An ester cyclase from Actinomycetes poses a problem of mixed chemistry. The site considered here lies mostly on beta strands, where leucine, methionine and tryptophan side chains sit among charged and polar ones. A binder has to cover the greasy surface while accommodating neighbours that are costly to pull away from water.

Target sequence: MGASDLSDRYRTYISRCNARRFDELREFVAPDVVASETAEGIDNYIAGIEAVVTGFADYRWDLQHLLVDGTWIAARLLGSGTHTGPFRGIAATGRAVRVQELAMYRTEGGMITRCWGDLGATLRDELVSGDGSRGRSTLRG

The starting design was a 93-residue minibinder that met these strands with its second and third helices.

Starting sequence: SAKILKEKAKEDKEKIDKLSEKYDEDPDEAVKDLEYLEEEYEQHMKEYEELNARYEAAGEEDEELDKALEYTLVAIFILRKLVDRAEERKAAQ

Predicted structure:
Amino acid sequence: MGASDLSDRYRTYISRCNARRFDELREFVAPDVVASETAEGIDNYIAGIEAVVTGFADYRWDLQHLLVDGTWIAARLLGSGTHTGPFRGIAATGRAVRVQELAMYRTEGGMITRCWGDLGATLRDELVSGDGSRGRSTLRG
Amino acid sequence: SAKILKEKAKEDKEKIDKLSEKYDEDPDEAVKDLEYLEEEYEQHMKEYEELNARYEAAGEEDEELDKALEYTLVAIFILRKLVDRAEERKAAQ
């Protein structure tokens, strides 16, 4: 699979995440995927992504940089959302978050088989380190 | 300044490119250097976090910092692949 095709597939994958079409991620992610933040397997991988949108129902992945080299992918994504549901032991705070995600992937036949990403940890760190802004919803600028 | 950070990130990326070429020619040396490669990966991840904090503080619109992040991302990406390859080679030994 050429670099152009893999790039297009990854952009589609992100589009599916933003559209909450998680059952369609099986077209992009291998059944036996190994990921940094989840147990082995596509079901656990998808559950990890579902947990993000459970905590942040309006969460959006905005792809900033995309690198493809052979069968490898690296992506920098701007993630934004509002903490309206439970997330990693933290009850909803109503806070808006904006985080930078770095994710790297290995593919075989255009299917993700390995993922190095830490979005869950990044979001949890954002929630605990930014505490004290409760009730402030009018930040303009 | 953001221009200086961009140029430093570019130079660091070029250094990592050369390191990758070295290990393409001598994969067994990468296995010997695995701890060093892991330390380089961690250091570049820390540098990325620092650049990202500056980028966020600048309103996420600074083109020089954006480019610095891109260069650093490339370096991290190369290091990830080198570590992965060295680990696989070590496990096969």

All structures and outcomes here were computed, and none was measured by experiment. Each design was made from the best one so far, called the parent, and compared with it.

## Design 1: D84M

Checked in silico, D84M looked like a severe downgrade. In the parent, Asp84 on binder helix 3 lay against the target's Trp72 and Trp116 and formed salt bridges with its Arg106 and Arg114. Methionine offers hydrophobic surface but cannot pair with arginine, which may explain the loss. The variant could not be placed reliably on the target and was dropped.

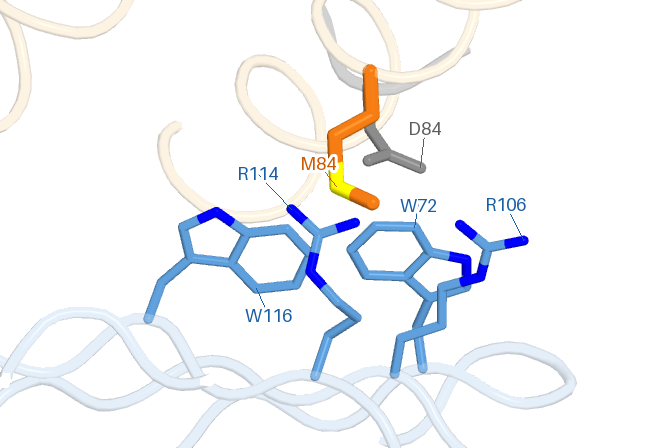
D84M overlaid on the parent's pose, with the old side chain gray, the new one orange, and target Trp72, Arg106, Arg114 and Trp116 blue. These views use one predicted model apiece and draw its polar contacts as dashes; the description keeps to bonds found in a majority of the models.

## Design 2: K81F

With K81F, predicted binding was greatly diminished. Lys81 on binder helix 3 had done double duty, pairing with target Asp69 and resting against target Trp72. Phenylalanine could in principle pack on a tryptophan, but it has no charge to offer the aspartate. No dependable pose emerged, and the lysine stayed.

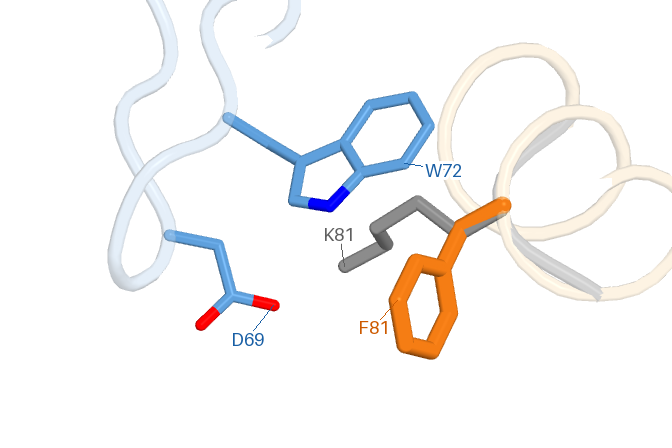
K81F overlaid on the parent's pose, beside target Asp69 and Trp72.

## Design 3: D66A

After D66A, the binder was expected to bind much as before. Asp66 on binder helix 3 had formed a salt bridge with target Arg76, whereas alanine made no lasting contact, and the pose shifted. That bridge therefore seemed dispensable, but removing it gained nothing and the parent was kept.

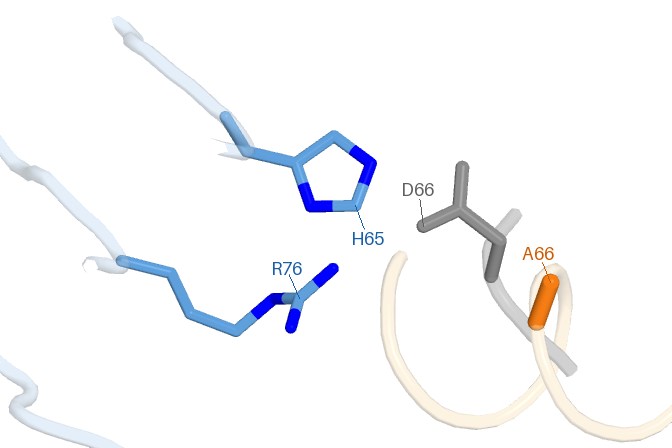
D66A with target His65 and Arg76.

## Design 4: R80K

The R80K variant was predicted to bind more tightly and became the new parent. On binder helix 3, lysine lay against target Trp72, Met104 and Trp116, just as arginine had, while binder Asp84 lost its salt bridge to target Arg114. These contacts do not explain the gain. One possibility is that a slim chain ending in a compact positive charge fits beside the tryptophans better than arginine's broad tip.

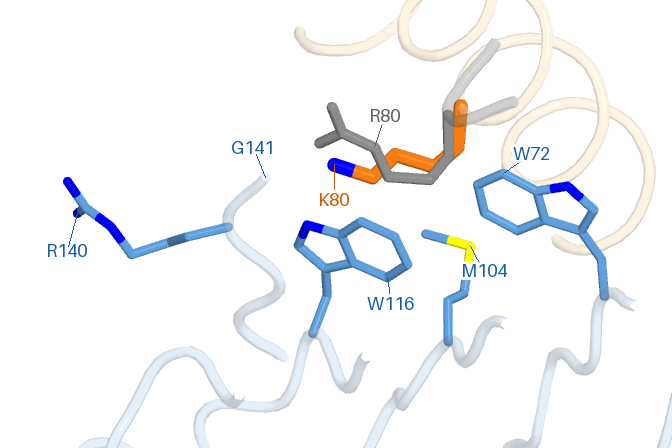
R80K with target Trp72, Met104 and Trp116.

## Design 5: K81Y

The computed effect of K81Y was a sharp reduction in target engagement. Tyrosine can donate a hydrogen bond, but it cannot reproduce the salt bridge between binder Lys81 and target Asp69. As with phenylalanine, the complex had no trustworthy pose, suggesting that a ring near target Trp72 was a poor trade for the charge.

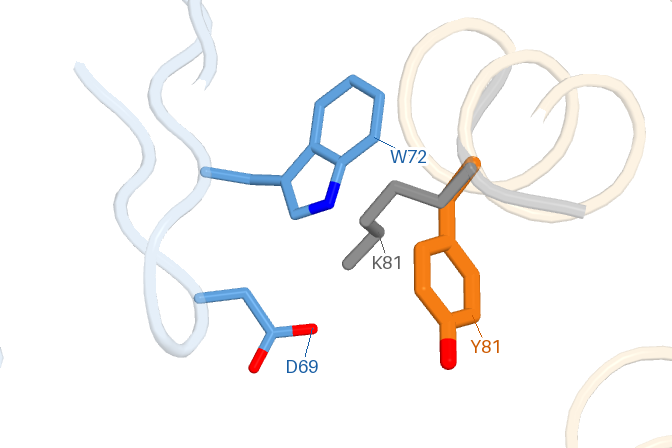
K81Y superimposed on the parent's pose, near target Asp69 and Trp72.

## Design 6: E49K

In silico, E49K looked like a wash. Glu49 on binder helix 2 had only grazed target Ser137, and lysine found no consistent partner. The position was probably too peripheral for a charge reversal to matter, and the parent was unchanged.

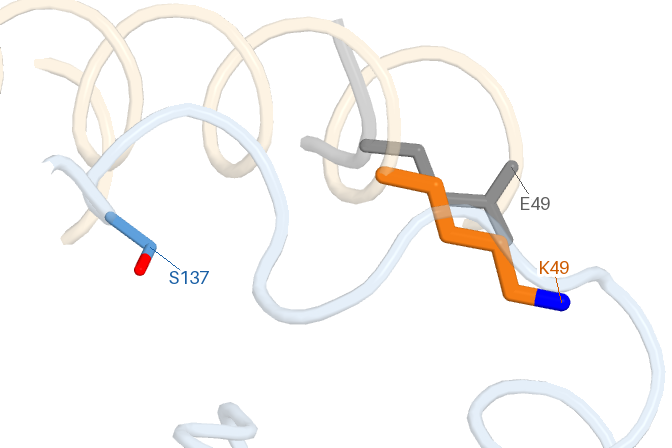
E49K with target Ser137.

## Design 7: E70L

With E70L in place, modelled binding fell steeply. Glu70 on binder helix 3 had leaned on target His65, and the leucine variant could not be positioned with confidence. A carboxylate may suit that polar ring better than a branched hydrocarbon does, although this contact alone hardly explains so large a drop. The glutamate was retained.

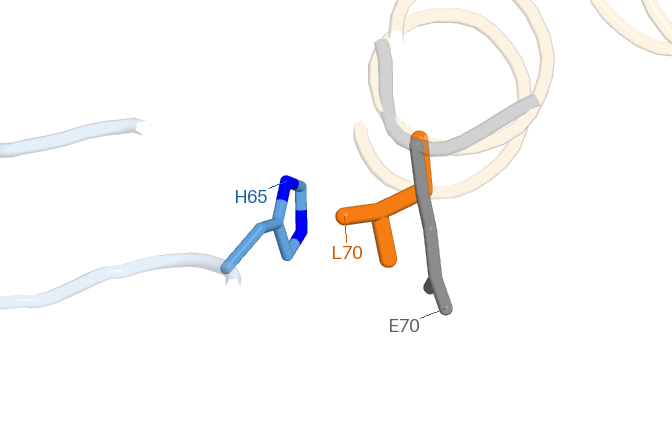
E70L overlaid on the parent's pose, next to target His65.

## Design 8: E49K+E56K

After E49K+E56K, the binder was predicted to hold on more tightly, and both helix 2 mutations were carried forward. Binder Lys49 again had no steady partner. Binder Glu56 had touched target Arg134 and hydrogen-bonded to the backbone of target Gly135. Its replacement instead made a hydrogen bond to the backbone of target Arg98 and a salt bridge with target Glu126.

Since E49K alone had been neutral in the same parent, E56K probably supplied the gain, perhaps because lysine can donate a hydrogen bond to the strand's backbone, which glutamate cannot.

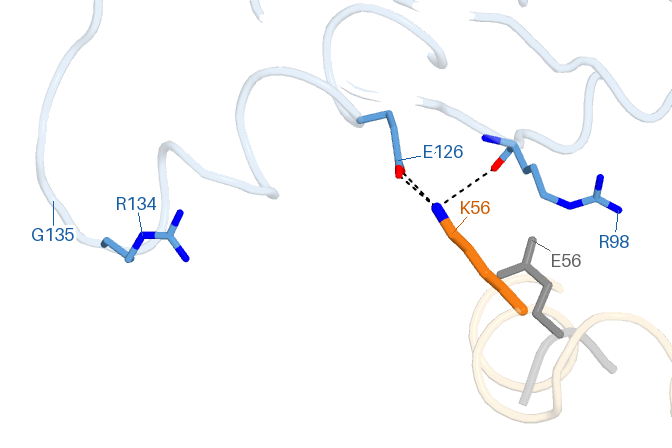
E56K with target Arg98, Glu126, Arg134 and Gly135.

## Design 9: V74L

The V74L variant was expected to bind less tightly than the parent and was set aside. Valine and leucine at this position on binder helix 3 both met target Leu67. The pairing remained hydrophobic, so the contacts give no clear reason for the decline.

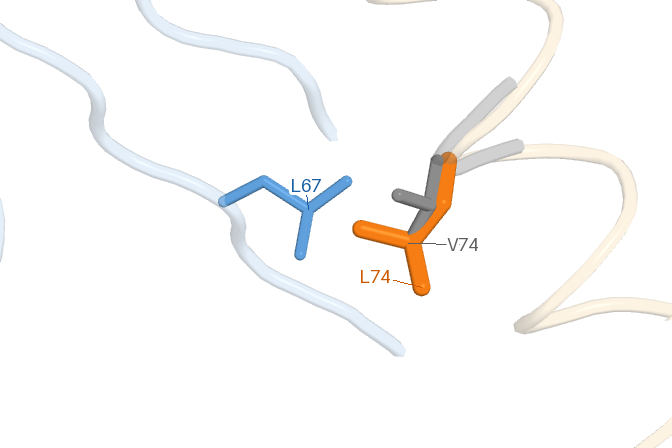
V74L with target Leu67.

## Design 10: K80M

K80M reduced predicted engagement relative to the parent. Methionine preserved the contacts of binder Lys80 with target Met104 and Trp116 but lost the one with target Trp72. The side chains are similarly long and flexible, which suggests that lysine's charged tip contributed, possibly through attraction to an aromatic face.

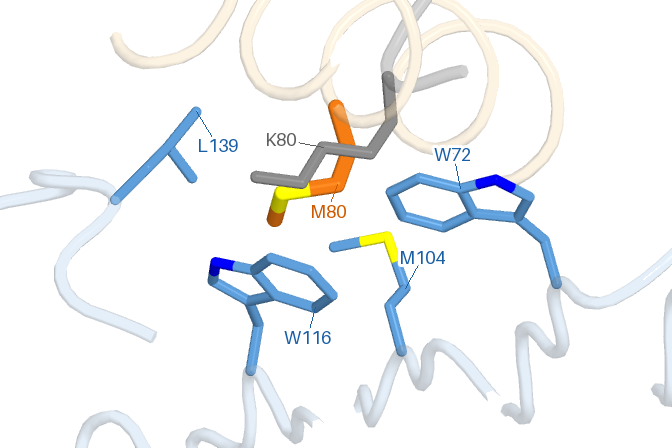
K80M with target Trp72, Met104 and Trp116.

## Design 11: K80Y

Checked computationally, K80Y looked like a downgrade. Tyrosine reached target Trp72, Met104 and Trp116 as lysine had, and binder Met45 even gained a contact with target Trp116. Touching the same neighbours was apparently not enough when the side chain was bulky and neutral. Lysine remained in the parent.

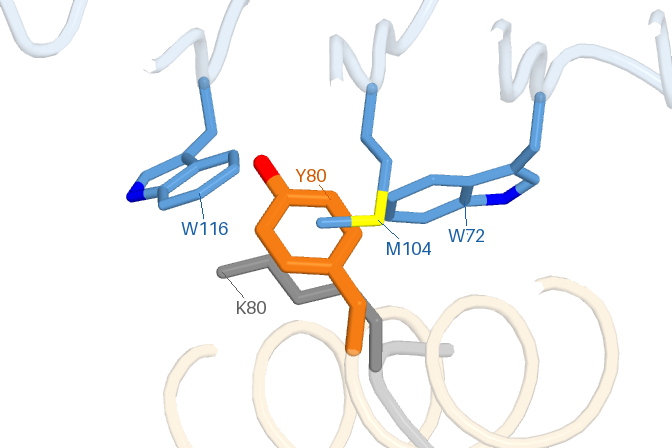
K80Y among target Trp72, Met104 and Trp116.

## Design 12: V74Y

In the presence of V74Y, modelled binding appeared unaffected. Tyrosine sat against target Leu67 just as binder Val74 had, and it was not adopted. Because this larger residue was tolerated, size alone cannot account for the earlier result with leucine.

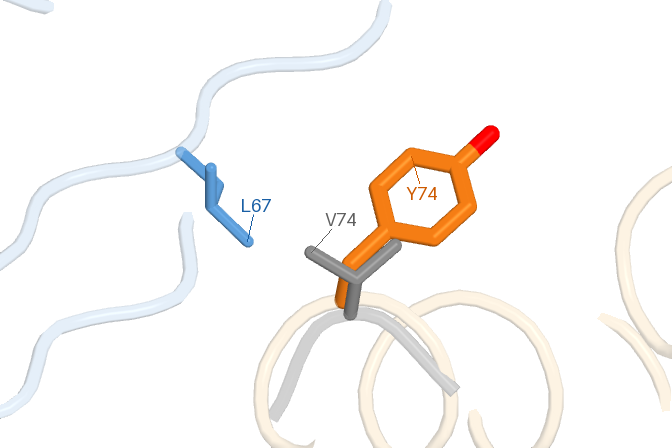
V74Y beside target Leu67.

## Design 13: K81L

After K81L, the binder was predicted to bind far more loosely. Leucine kept the contact with target Trp72 but lost the salt bridge to target Asp69, separating the roles of binder Lys81. Together with the phenylalanine and tyrosine variants, this pointed to the charge pair as the part that packing could not replace.

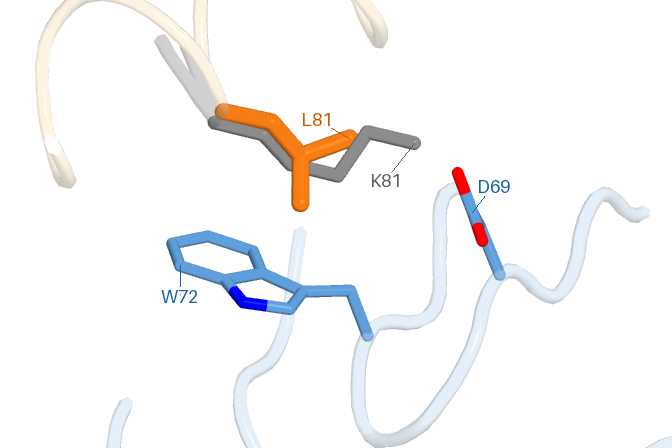
K81L with target Asp69 and Trp72.

## Design 14: M45H

The M45H variant was expected to bind about as well as the parent. Met45 on binder helix 2 had rested on target Leu102, which the more polar histidine only brushed. Close packing from this position seemed to matter little, and methionine stayed.

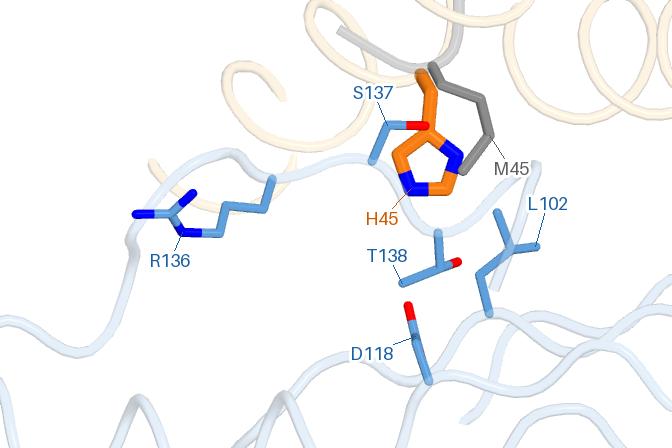
M45H with target Leu102, Asp118, Arg136, Ser137 and Thr138.

## Design 15: F77D

F77D cut computed target engagement drastically. Phe77 on binder helix 3 had nestled among the target's Leu67, Asp69, Trp72, Ile73 and Ala74. Aspartate removed the ring and would have put a negative charge in a largely nonpolar patch, close to another aspartate. Either change could explain why the variant had no convincing pose.

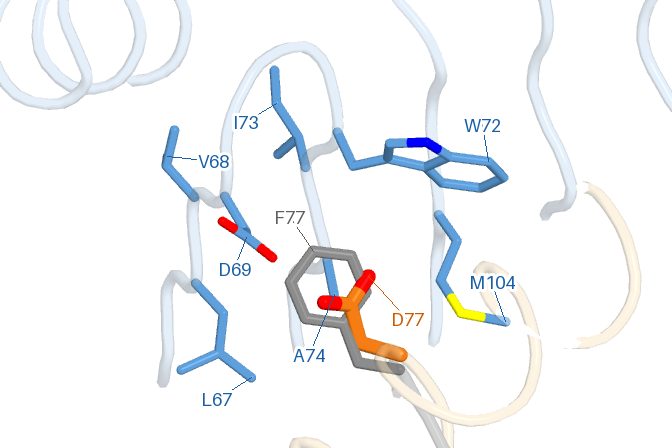
F77D overlaid on the parent's pose, among target Leu67, Asp69, Trp72, Ile73 and Ala74.

## Design 16: F77A

In silico, F77A looked like a major downgrade. Alanine only skimmed target Leu67, Ala74 and Met104, and binder Leu73 traded its contact with target Leu67 for one with target Ala74. No charge was introduced this time, so losing the ring's broad packing appeared sufficient to do serious damage. The parent kept its phenylalanine.

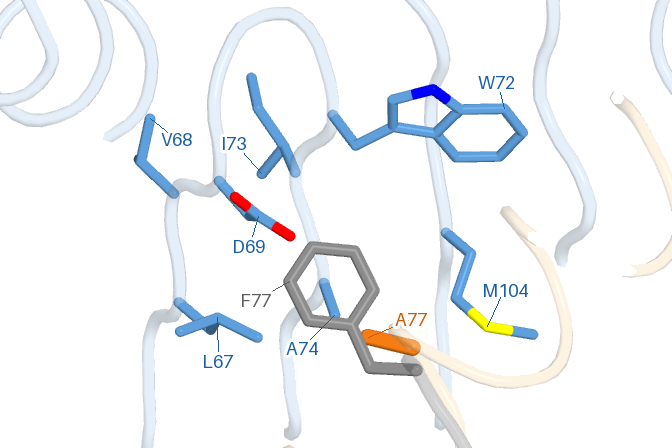
F77A with target Leu67, Asp69, Trp72, Ile73, Ala74 and Met104.

## Design 17: N52Y

With N52Y, predicted binding was enhanced, and this design became the parent. Asn52 on binder helix 2 had contacted target Gln100. Tyrosine kept that contact and extended to target Leu78 and Val99, so the gain plausibly came from covering nonpolar surface beyond asparagine's reach.

The neighbours adjusted too. Binder Tyr48 gained packing against target Gln100, and binder Lys56 and Glu60 against target Arg98, while binder Asp66 lost its salt bridge with target Arg76.

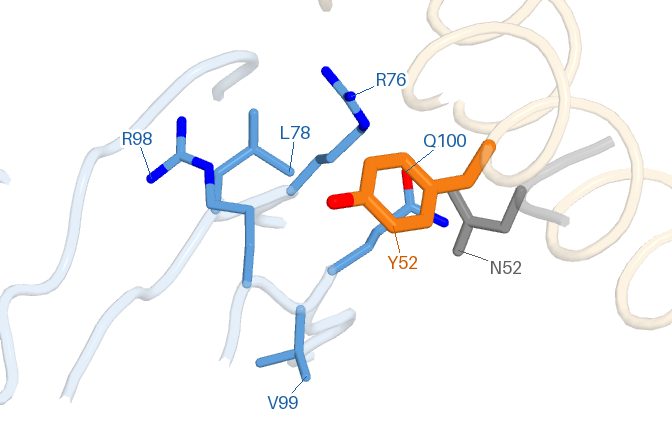
N52Y with target Arg76, Leu78, Arg98, Val99 and Gln100.

## Design 18: K80E

After K80E, the binder was expected to bind more loosely. Glutamate still met target Trp72 and Met104 but lost lysine's contact with target Trp116. Binder Asp84 regained its salt bridge to target Arg114, which did not rescue the design. A shorter, negative side chain presumably suited the tryptophans less well, and lysine was kept.

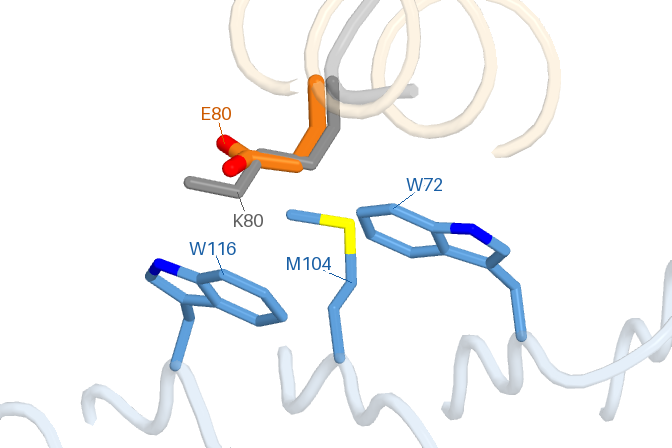
K80E with target Trp72, Met104 and Trp116.

## Design 19: F77I+E88R

The F77I+E88R variant was predicted to bind far less tightly than the parent. On binder helix 3, Ile77 retained the ring's contacts with target Trp72, Ile73 and Ala74 but not those with target Leu67 and Asp69. Further along, binder Glu88 had formed a salt bridge with target Arg106, and arginine now put a like charge beside it.

Elsewhere, binder Leu73 picked up target Ala74 and Leu102, binder Asp66 paired with target Arg76 again, and binder Lys56 stopped packing against target Arg98. Both reduced coverage and charge repulsion are plausible causes of the loss, but neither mutation was tried alone.

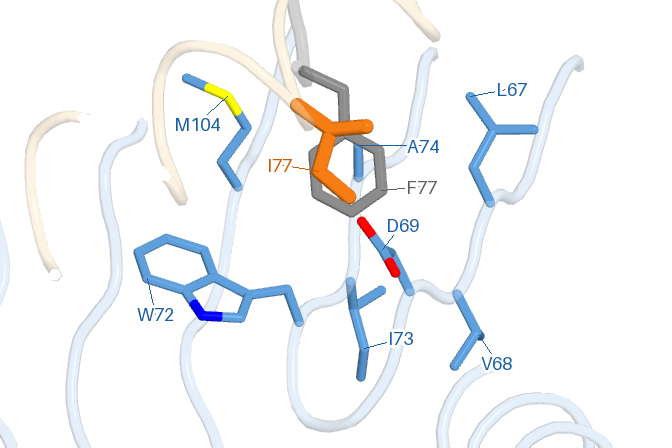
F77I with target Leu67, Asp69, Trp72, Ile73 and Ala74.

## The best design

Design 17 ranked highest, carrying E49K+N52Y+E56K+R80K. Its interface was modelled with confidence, and its predicted binding was far better than that of the start.

Final sequence: SAKILKEKAKEDKEKIDKLSEKYDEDPDEAVKDLEYLEEEYEQHMKEYKELYARYKAAGEEDEELDKALEYTLVAIFILKKLVDRAEERKAAQ

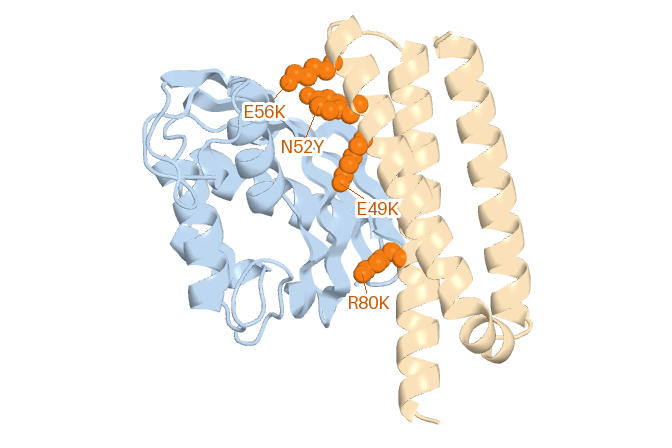
The whole final complex, with the target pale blue, the binder pale orange and the side chains that differ from the start as orange spheres.

## What this target wants

The predictions favor a helix 3 that combines a large hydrophobic anchor with well-placed charges. Binder Phe77 covered the patch around target Leu67, Trp72 and Ala74, while binder Lys81 paired with target Asp69. At binder position 80, lysine suited the target's Trp72, Met104 and Trp116 better than arginine, methionine, tyrosine or glutamate did. Acidic residues were preferred over the hydrophobic ones tried at binder position 70, beside target His65, and position 84, beside target Arg106. Binder Glu88 paired with that arginine too, though its own contribution was not isolated.

On helix 2, the predictions favor tyrosine at binder position 52, reaching target Leu78 and Val99, and probably lysine at position 56. In the final model that lysine held target Arg98, without the earlier bridge to target Glu126. Binder positions 45, 49 and 66 tolerated the substitutions tried, while position 74 accepted tyrosine but fared worse with leucine.

The changes to avoid, according to these models, are shrinking binder Phe77 and swapping the charges at binder positions 70, 81 or 84 for greasy or aromatic side chains. Even next to a target tryptophan, a more hydrophobic residue was no substitute for a well-matched charge.